# A nanobody against the strands and loops of FliW

The site on flagellar assembly factor FliW, from a Chloroflexota bacterium, poses a problem of mixed chemistry. Aliphatic side chains lie among acidic residues and loop backbone, so a partner must cover nonpolar surface without stranding polar groups away from water. All structures and binding effects described here were computed, not measured.

Target sequence: MDNTPLSDTAAPSDSTIVFPTGLVGCESWKRFLLLVDDEEELPVAVLRCLDDPDVELMVTDPNLALPEYRVDLSEADRALMQLAEDEQPQLFCTLSIDQDGSVTANLLGPLAINARARRGKQLVLADSQYSTRHLVARVSATDTCSDEGGSCSS

Starting nanobody: DVQLVESGGGLVQPGGSLRLSCAASGDFRIILVNGWYRQAPGKQRELVATIMAFGITNYADSVKGRFTISRDNAKNTVYLQMNSLRPEDTAVYYCNAVTFTYSGKWTGYWGQGTLVTVSS

Predicted starting complex, target first:
Amino acid sequence: MDNTPLSDTAAPSDSTIVFPTGLVGCESWKRFLLLVDDEEELPVAVLRCLDDPDVELMVTDPNLALPEYRVDLSEADRALMQLAEDEQPQLFCTLSIDQDGSVTANLLGPLAINARARRGKQLVLADSQYSTRHLVARVSATDTCSDEGGSCSS
Amino acid sequence: DVQLVESGGGLVQPGGSLRLSCAASGDFRIILVNGWYRQAPGKQRELVATIMAFGITNYADSVKGRFTISRDNAKNTVYLQMNSLRPEDTAVYYCNAVTFTYSGKWTGYWGQGTLVTVSS
């Protein structure tokens, strides 16, 4: 019987990252591949869901979106991700393109990943003032309409 | 600084095809997002299509199945293949880019635009 191991052979199975509690609101999305471009060293990556092949999330380092971004992990979160005593997870936030071409980041719901143990968790920083739609890049127009906030769209 | 130069616009009959190009040059480490937008006379600029790093694309409903965005990373050029053109596709087409600079900043740019006229 044909099965989708072809998607597994595109990325070795030892590169799979497991989110034991899934993603917030999508708890069945538990297995991901982190796709990076090592040659270009891109500031972005893709998390591709193995549980739903239509799901791909573009992510970046939150500190590239907001300098001095910080997350305090609970001991339970550290245990879930199998972080060693002094080990820090790699943090990611998802990126979206808004209707006006601007790019936003979800800083309220970052993804924490222990790359060594291949385990992750989506955090919810409910007590923070971080936004789910933090503006990363505004696409400013090159004509005078957008400089002054005129009727021209960006 | 970054410059975006669109080309490929022109006059075409309904049902025809055009391919737009937008070449990026300047001081950037990488282009993370390219987009095509259009503005018809008397209307607001609207999204047509976007392409992100790793090839993730999105299209406005009005162009799905007719337009294809693509990108040549080696040339830092984004393309819009426009097929089955209609008079309502008549507009000035603008490309944009969101770049990541060597100083670690995310910066967005617009091109100057290229006119597409679809008329019998």
């Amino acid at each position: 019987m044909d099965n989708t191991p072809l998607s597994d052979t595109a990325a070795p199975s030892d590169s799979t990252i497991v989110f034991p509690t899934g993603l917030v609101g999508c708890e069945s999305w538990k297995r991901f591949l982190l796709l990076v471009d090592d040659e270009e060293e891109l500031p972005v990556a893709v998390l591709r869901c193995l549980d739903d092949p239509d799901v791909e999330l573009m992510v970046t380092d939150p500190n590239l979106a907001l300098p001095e971004y910080r997350v305090d992990l609970s001991e339970a979160d550290r245990a879930l991700m199998q972080l060693a005593e002094d080990e820090q997870p790699q943090l990611f936030c998802t990126l979206s393109i808004d209707q006006d071409g601007s790019v936003t980041a979800n800083l309220l719901g970052p993804l924490a990943i222990n790359a060594r143990a291949r385990r992750g968790k989506q955090l919810v920083l409910a007590d923070s003032q971080y936004s789910t739609r933090h503006l990363v890049a505004r696409v400013s127009a090159t004509d005078t309409c957008s400089d002054e906030g005129g009727s021209c769209s960006s | 600084d970054v410059q975006l130069v669109e080309s490929g616009g022109g006059l075409v009959q309904p049902g025809g095809s055009l391919r737009l190009s937008c070449a990026a040059s300047g001081d950037f480490r990488i282009i993370l997002v390219n987009g095509w937008y259009r503005q018809a006379p008397g209307k607001q600029r609207e999204l047509v299509a976007t392409i992100m790093a790793f090839g993730i694309t999105n299209y406005a409903d009005s162009v799905k199945g007719r337009f294809t965005i693509s990108r040549d990373n080696a040339k830092n050029t984004v393309y819009l293949q426009m097929n089955s053109l209609r008079p309502e596709d008549t507009a000035v087409y603008y490309c944009n880019a969101v770049t990541f600079t060597y100083s670690g900043k995310w910066t967005g740019y617009w091109g100057q635009g290229t006119l597409v006229t679809v008329s019998s």

Residues are numbered sequentially along each chain, without antibody-specific numbering, and every mutation was in the binder. At the start, the binder's CDR1 lay along target E41 to V44 and reached I97. CDR2 spanned target L35 to I97, while CDR3 and the framework after it extended from target P43 to V139.

## The CDR loops on the nonpolar surface

The first mutant was L32K+G108E. L32 had rested against target P43 and V44, while G108 had skimmed target R138 to S140. The variant was predicted to be severely impaired in binding, and no reliable complex could be modelled. A charge on nonpolar surface, or a side chain where glycine had left room, could each have been responsible.

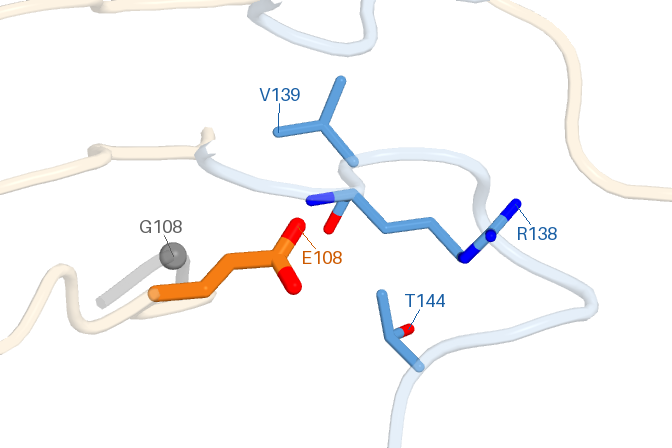
G108E, with the old residue in gray, the new in orange and target R138, V139 and T144 in blue. In every panel, a dashed line is a polar contact in that particular model; the text follows the consensus of the predictions, so the two can differ.

In V33A+A53T+F100Y, V33 had contacted target I97, A53 had grazed V44, and F100 had covered P43. This mutant was probably indistinguishable from the best design so far in computed affinity. A33 and Y100 kept the same partners, and T53 lightly met target V46 and M58. Small contact gains and losses elsewhere may have offset one another.

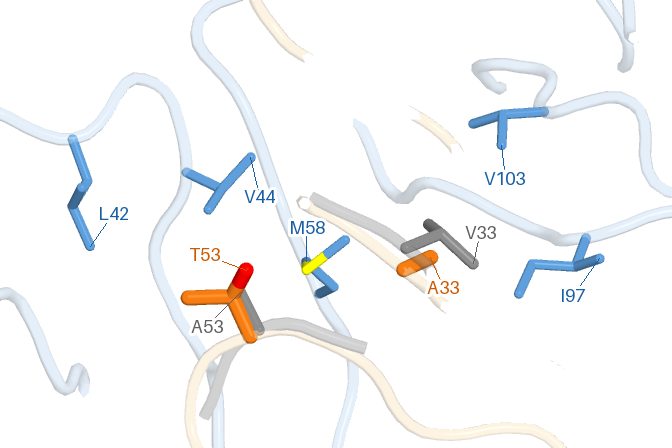
V33A and A53T with target L42, V44, M58, I97 and V103.

F54I removed a CDR2 ring that had touched target L35 to D37, L42 and V44 to V46. It was predicted to preserve affinity. I54 reached only target V46 and M58, suggesting that the ring's many contacts had contributed little net energy.

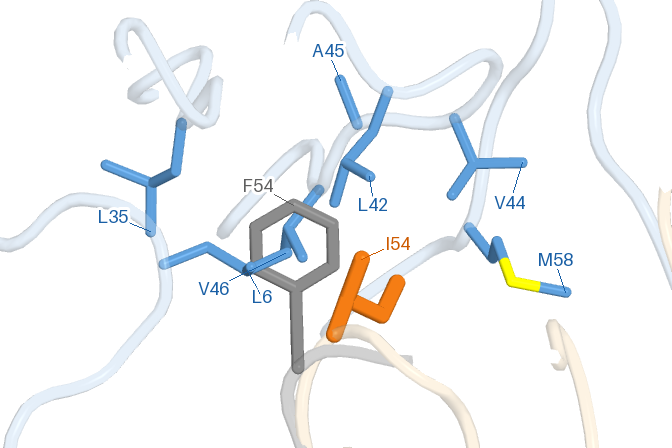
F54I with target L35, L42, V44, V46 and M58.

A53G+Y109H altered peripheral residues, A53 beside target V44 and Y109 beside V139 and S140. It left the modelled interaction undisturbed. G53 brushed target V46 and H109 brushed V139, so there was probably little to lose.

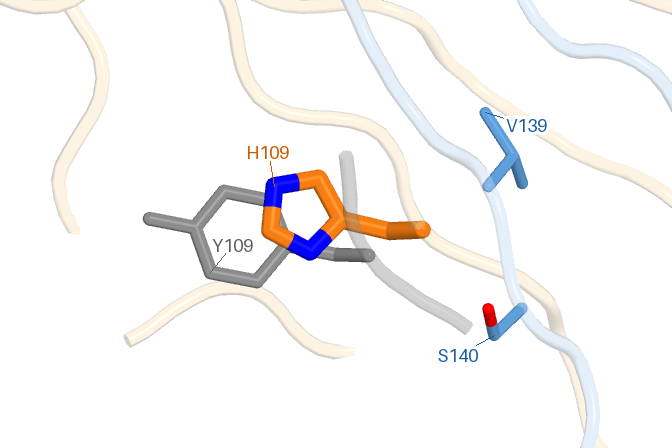
Y109H with target V139 and S140.

F54G deleted the whole side chain from its place against target L35 to D37, L42 and V44 to V46. Predicted binding was essentially unchanged. The binder shifted, leaving G54 in faint contact with target P5, V46 and M58. Phenylalanine appeared dispensable, although the repositioning may have compensated for its loss.

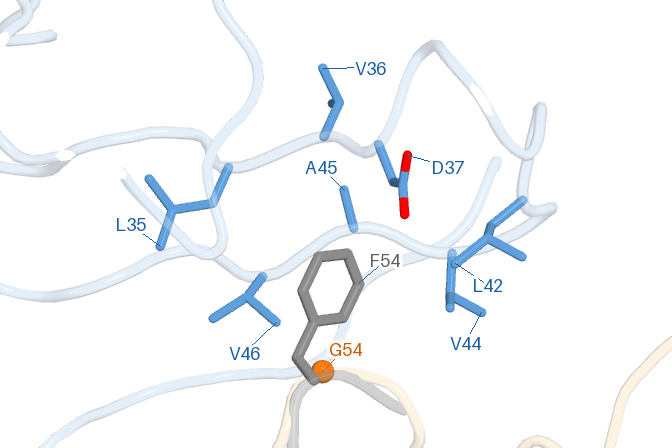
F54G with target L35 to D37, L42 and V44 to V46.

V98P+G108V changed CDR3 where V98 had met target V103 and G108 had passed R138 to S140. The mutant was expected to bind far more loosely than the best design so far, and it found no dependable position on the target. Proline removes a backbone hydrogen-bond donor and valine restricts conformations open to glycine, so either might have distorted the loop.

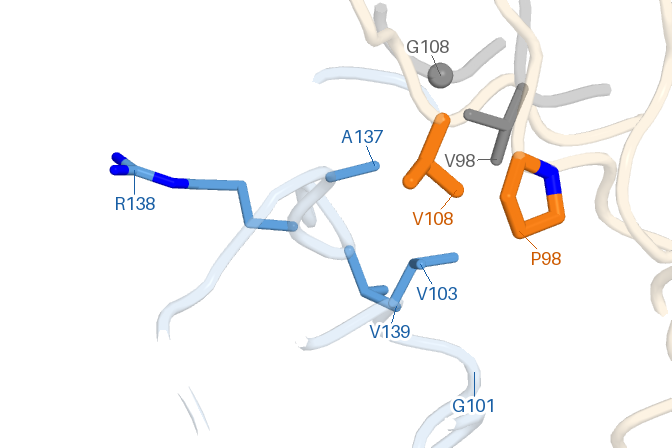
V98P and G108V with target G101, V103 and A137 to V139.

A53W put a large ring in place of the methyl group near target V44. Affinity was predicted to hold steady. W53 reached target L42, but binder F54 lost L35 and V36, and binder W106 lost T60. The added bulk apparently traded one contact for others.

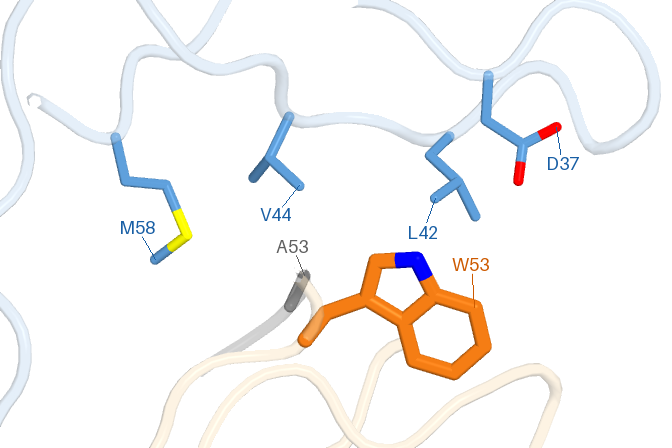
A53W with target D37, L42, V44 and M58.

## CDR2 and the surface around target V46

F54Y added a hydroxyl to the ring lying among target L35 to D37, L42 and V44 to V46. With it, the computed interaction was reinforced, and this mutant became the best design so far. Y54 kept most of the ring's contacts and hydrogen-bonded to the backbone of target D37 and V44. A hydroxyl can both donate and accept, and it probably satisfied backbone groups that phenylalanine could only cover.

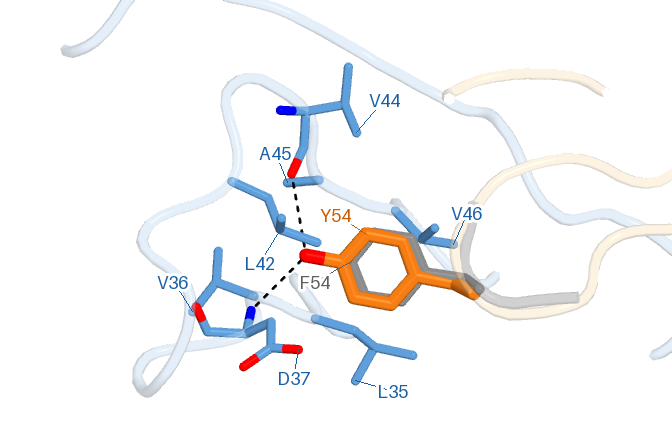
F54Y with target L35 to D37, L42 and V44 to V46.

T50I+Y54H replaced that tyrosine, with its backbone bonds, together with T50, which had lain against target I97. Modelled binding was impaired. I50 still met I97, but H54 touched only target L6 and V46. The lost hydrogen bonds were a plausible cause, although T50I was not tested separately.

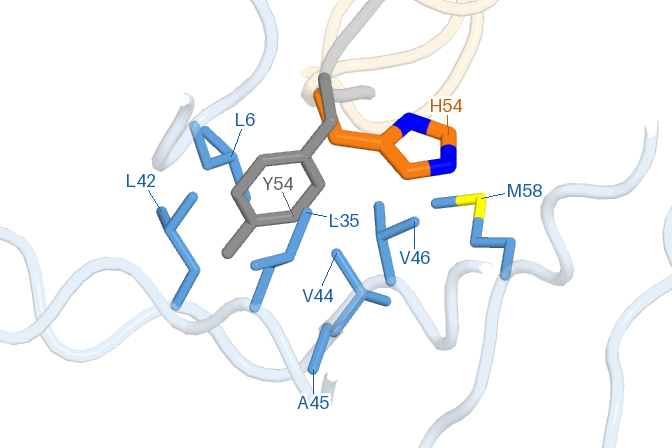
Y54H with target L6, L35, L42, V44 to V46 and M58.

In I56Y+T107L, I56 had contacted target V46 and E56, and T107 had just reached A137. The pair was predicted to bind more loosely than the best design so far. Y56 kept E56 and hydrogen-bonded to target R48 but left V46, while L107 remained marginal. An exposed hydrogen bond, competing with water, may not have repaid the lost nonpolar contact.

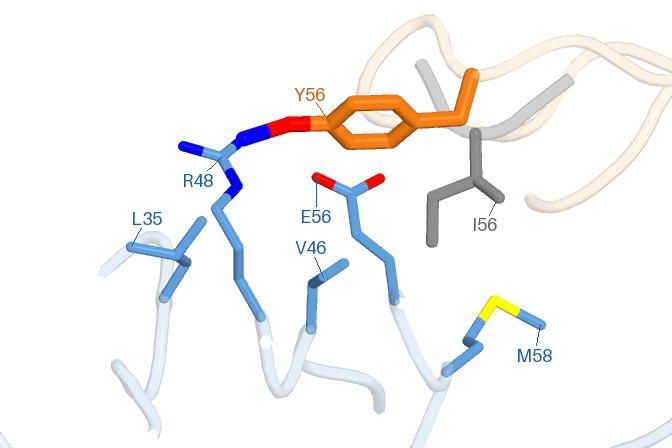
I56Y with target L35, V46, R48, E56 and M58.

## CDR1 and CDR3 beside the target's E40 to V44 stretch

I30W+W106V enlarged one residue and shrank another. I30 had touched target L42 and P43, while W106 had contacted V44, T60, L95, V136 and A137 and bonded to the L64 backbone. The combination was predicted to reduce affinity. W30 added contact with target E41 and a bond to the E40 backbone, but binder R29 lost its bond to E41, and V106 retained only V136 and A137. Those losses probably outweighed the gains.

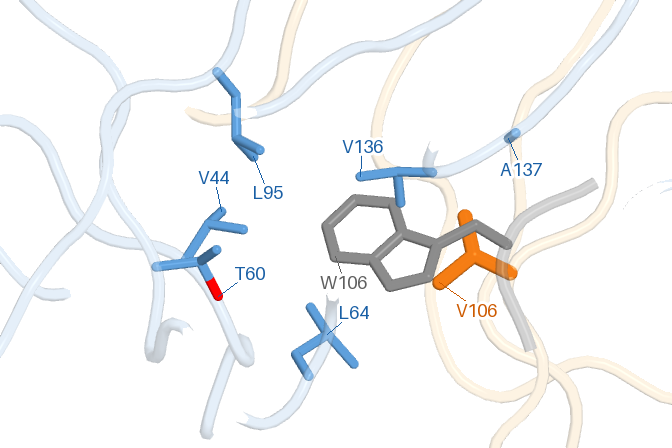
W106V with target V44, T60, L64, L95, V136 and A137.

L32N exchanged the leucine against target P43 and V44 for an amide of similar size. This alone severely undermined the computed interaction. N32 made only glancing contact with those residues and M58, and binder W106 lost target T60. The surface seemed to require a hydrocarbon partner, consistent with the earlier mutant containing L32K.

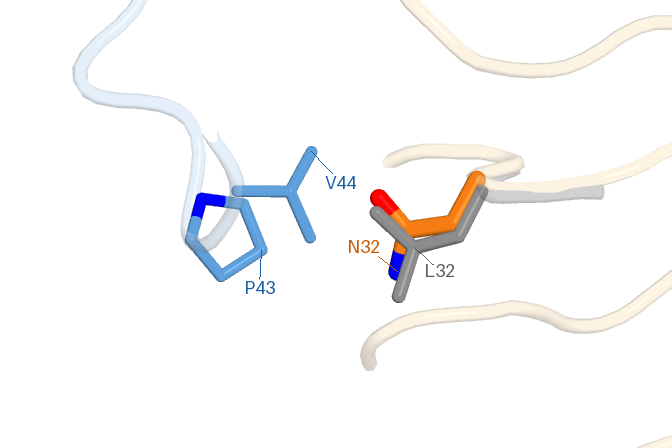
L32N with target P43 and V44.

I30N+Y109R replaced I30, against target L42 and P43, and Y109, at the fringe of V139 and S140. Predicted binding improved, and both mutations were carried forward. N30 kept L42 and bonded to the target's E40 backbone, while R109 approached the acidic D143. The binder also shifted, bringing its L32 onto target V103 and its Y54 onto E40 and M58, although R29 lost its bond to E41 and Y54 left L42. The new seating may have mattered more than the E40 bond, which W30 had also made.

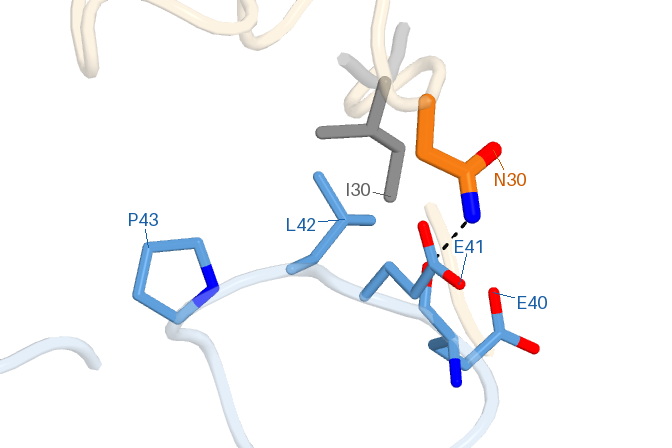
I30N with target E40 to P43.

R29W+W106F+T107V came next. In the shifted complex, R29 had lain against target E41, W106 against L42 to V44 and V136, and T107 loosely beside S146. The mutant was expected to bind more tightly and became the best design so far. W29 rested on E41 and bonded to its backbone, F106 held P43 and V136, and V107 grazed A137. Binder W110 gained a bond to the target's V139 backbone, and binder D1 no longer sat near the like-charged target D143. Any of these changes could have helped, so no single mutation could be credited.

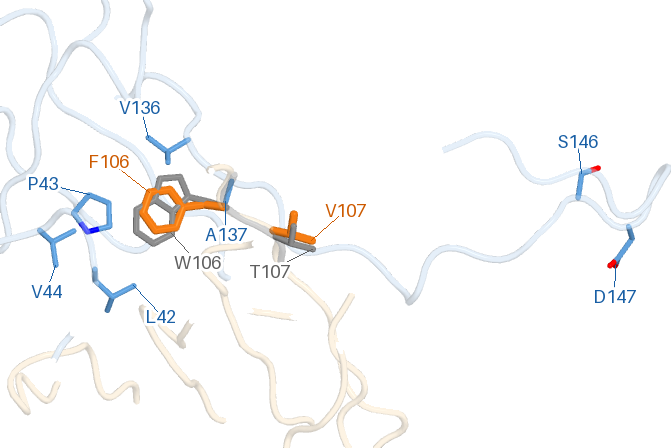
W106F and T107V with target L42 to V44, V136, A137, S146 and D147.

## The flanks at target I97 and R138 to S140

T50R placed a long, charged side chain where threonine had met target I97. It was predicted to reduce affinity sharply. R50 kept I97 and bonded to the target's D98 backbone, but binder Y54 lost E40 and binder W110 lost its bond to V139. These distant losses suggested that, in this setting, accommodating arginine had disturbed the wider fit.

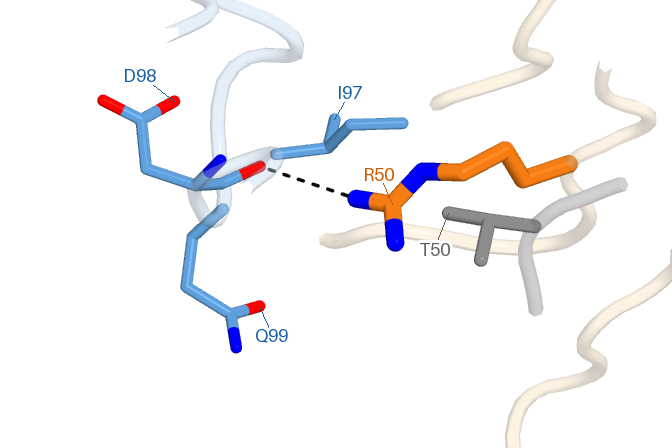
T50R with target I97, D98 and Q99.

Y54H was then made alone. The tyrosine had been bonding to the target's D37 and V44 backbone and touching E40, A45, V46 and M58. Its replacement weakened the modelled interaction. H54 retained only V46 and M58, and binder R109 lost a contact with target T142. The shorter ring probably could not reach the backbone groups served by the hydroxyl.

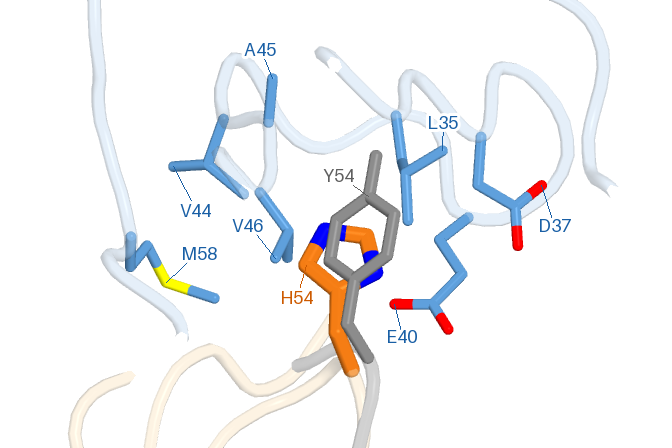
Y54H with target D37, E40, V44 to V46 and M58.

In T50R+T99V+F100W, T50 had touched target I97, T99 had lacked a steady partner, and F100 had covered L42 and P43. Predicted binding was about unchanged, and the mutant was not adopted. R50 bonded to the backbone of target D98 and Q99, W100 additionally reached L64, and V99 stayed clear. Binder Y37 and N96 gained bonds to the backbone of target Q99 and D100, respectively, while binder G108 and W110 lost theirs to S140. The accompanying mutations apparently offset arginine's cost, perhaps by favoring one flank over the other.

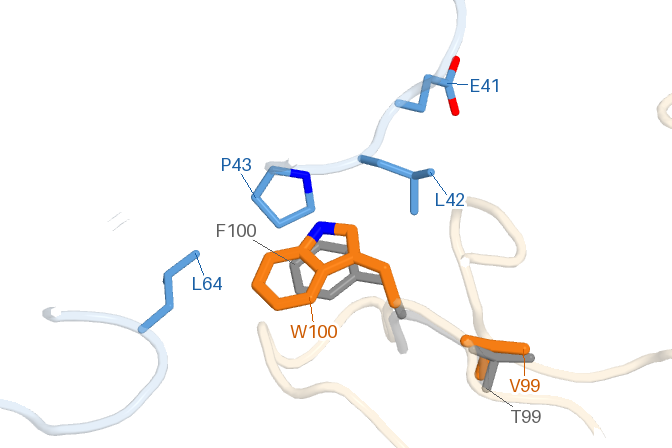
F100W and T99V with target E41 to P43 and L64.

F106L+G108M replaced the ring against target P43 and V136, and the glycine whose backbone had paired with R138 and S140. The mutant was predicted to be far looser than the best design so far, with no trustworthy bound arrangement. Methionine may have obstructed the close backbone pairing, although loss of the ring could also have contributed.

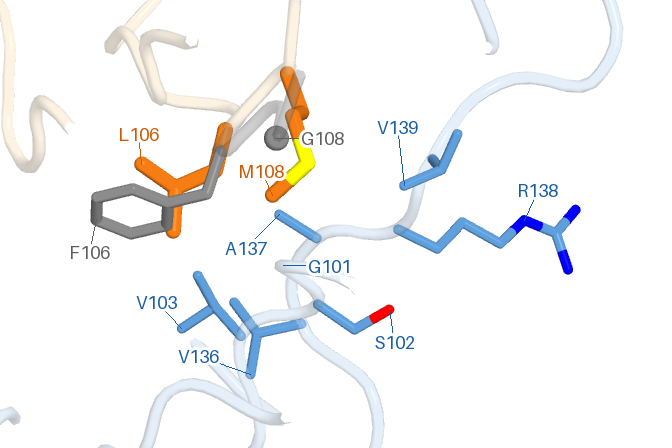
G108M and F106L with target G101 to V103 and V136 to V139.

## The assembled interface

The best design overall carried R29W+I30N+F54Y+W106F+T107V+Y109R. It was predicted to bind far better than the starting nanobody, through a confidently modelled interface.

Final nanobody: DVQLVESGGGLVQPGGSLRLSCAASGDFWNILVNGWYRQAPGKQRELVATIMAYGITNYADSVKGRFTISRDNAKNTVYLQMNSLRPEDTAVYYCNAVTFTYSGKFVGRWGQGTLVTVSS

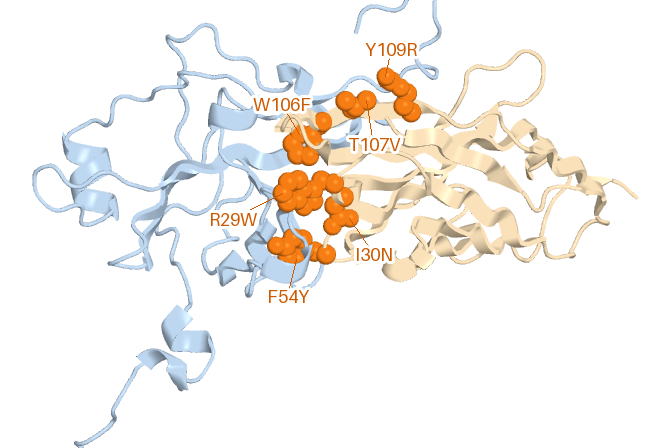
The final complex, with the target in pale blue, the binder in pale orange and side chains that differ from the start as orange spheres.

The predictions favored nonpolar packing bordered by hydrogen bonds to the target's backbone. Single mutations gave the clearest evidence, supporting leucine at binder position 32, against target V44 and V103, and tyrosine at 54, whose hydroxyl appeared to matter more than its bulk.

Support for the other positions came from combined mutations. It favored W29 and N30 along the backbone of target E40 and E41, an aliphatic residue at 56, and aromatic residues at 100 and 106 over target P43, with 106 also covering V136. Binder G108 and W110 paired with the backbone of target R138 to S140, and R109 lay beside target T142. Binder position 53 tolerated small and large residues alike.

The predictions argued against a polar residue at 32, histidine at 54 and arginine at 50 without compensating changes. They also favored keeping G108, since every mutant that replaced it lost a reliable fit, although each carried a second mutation.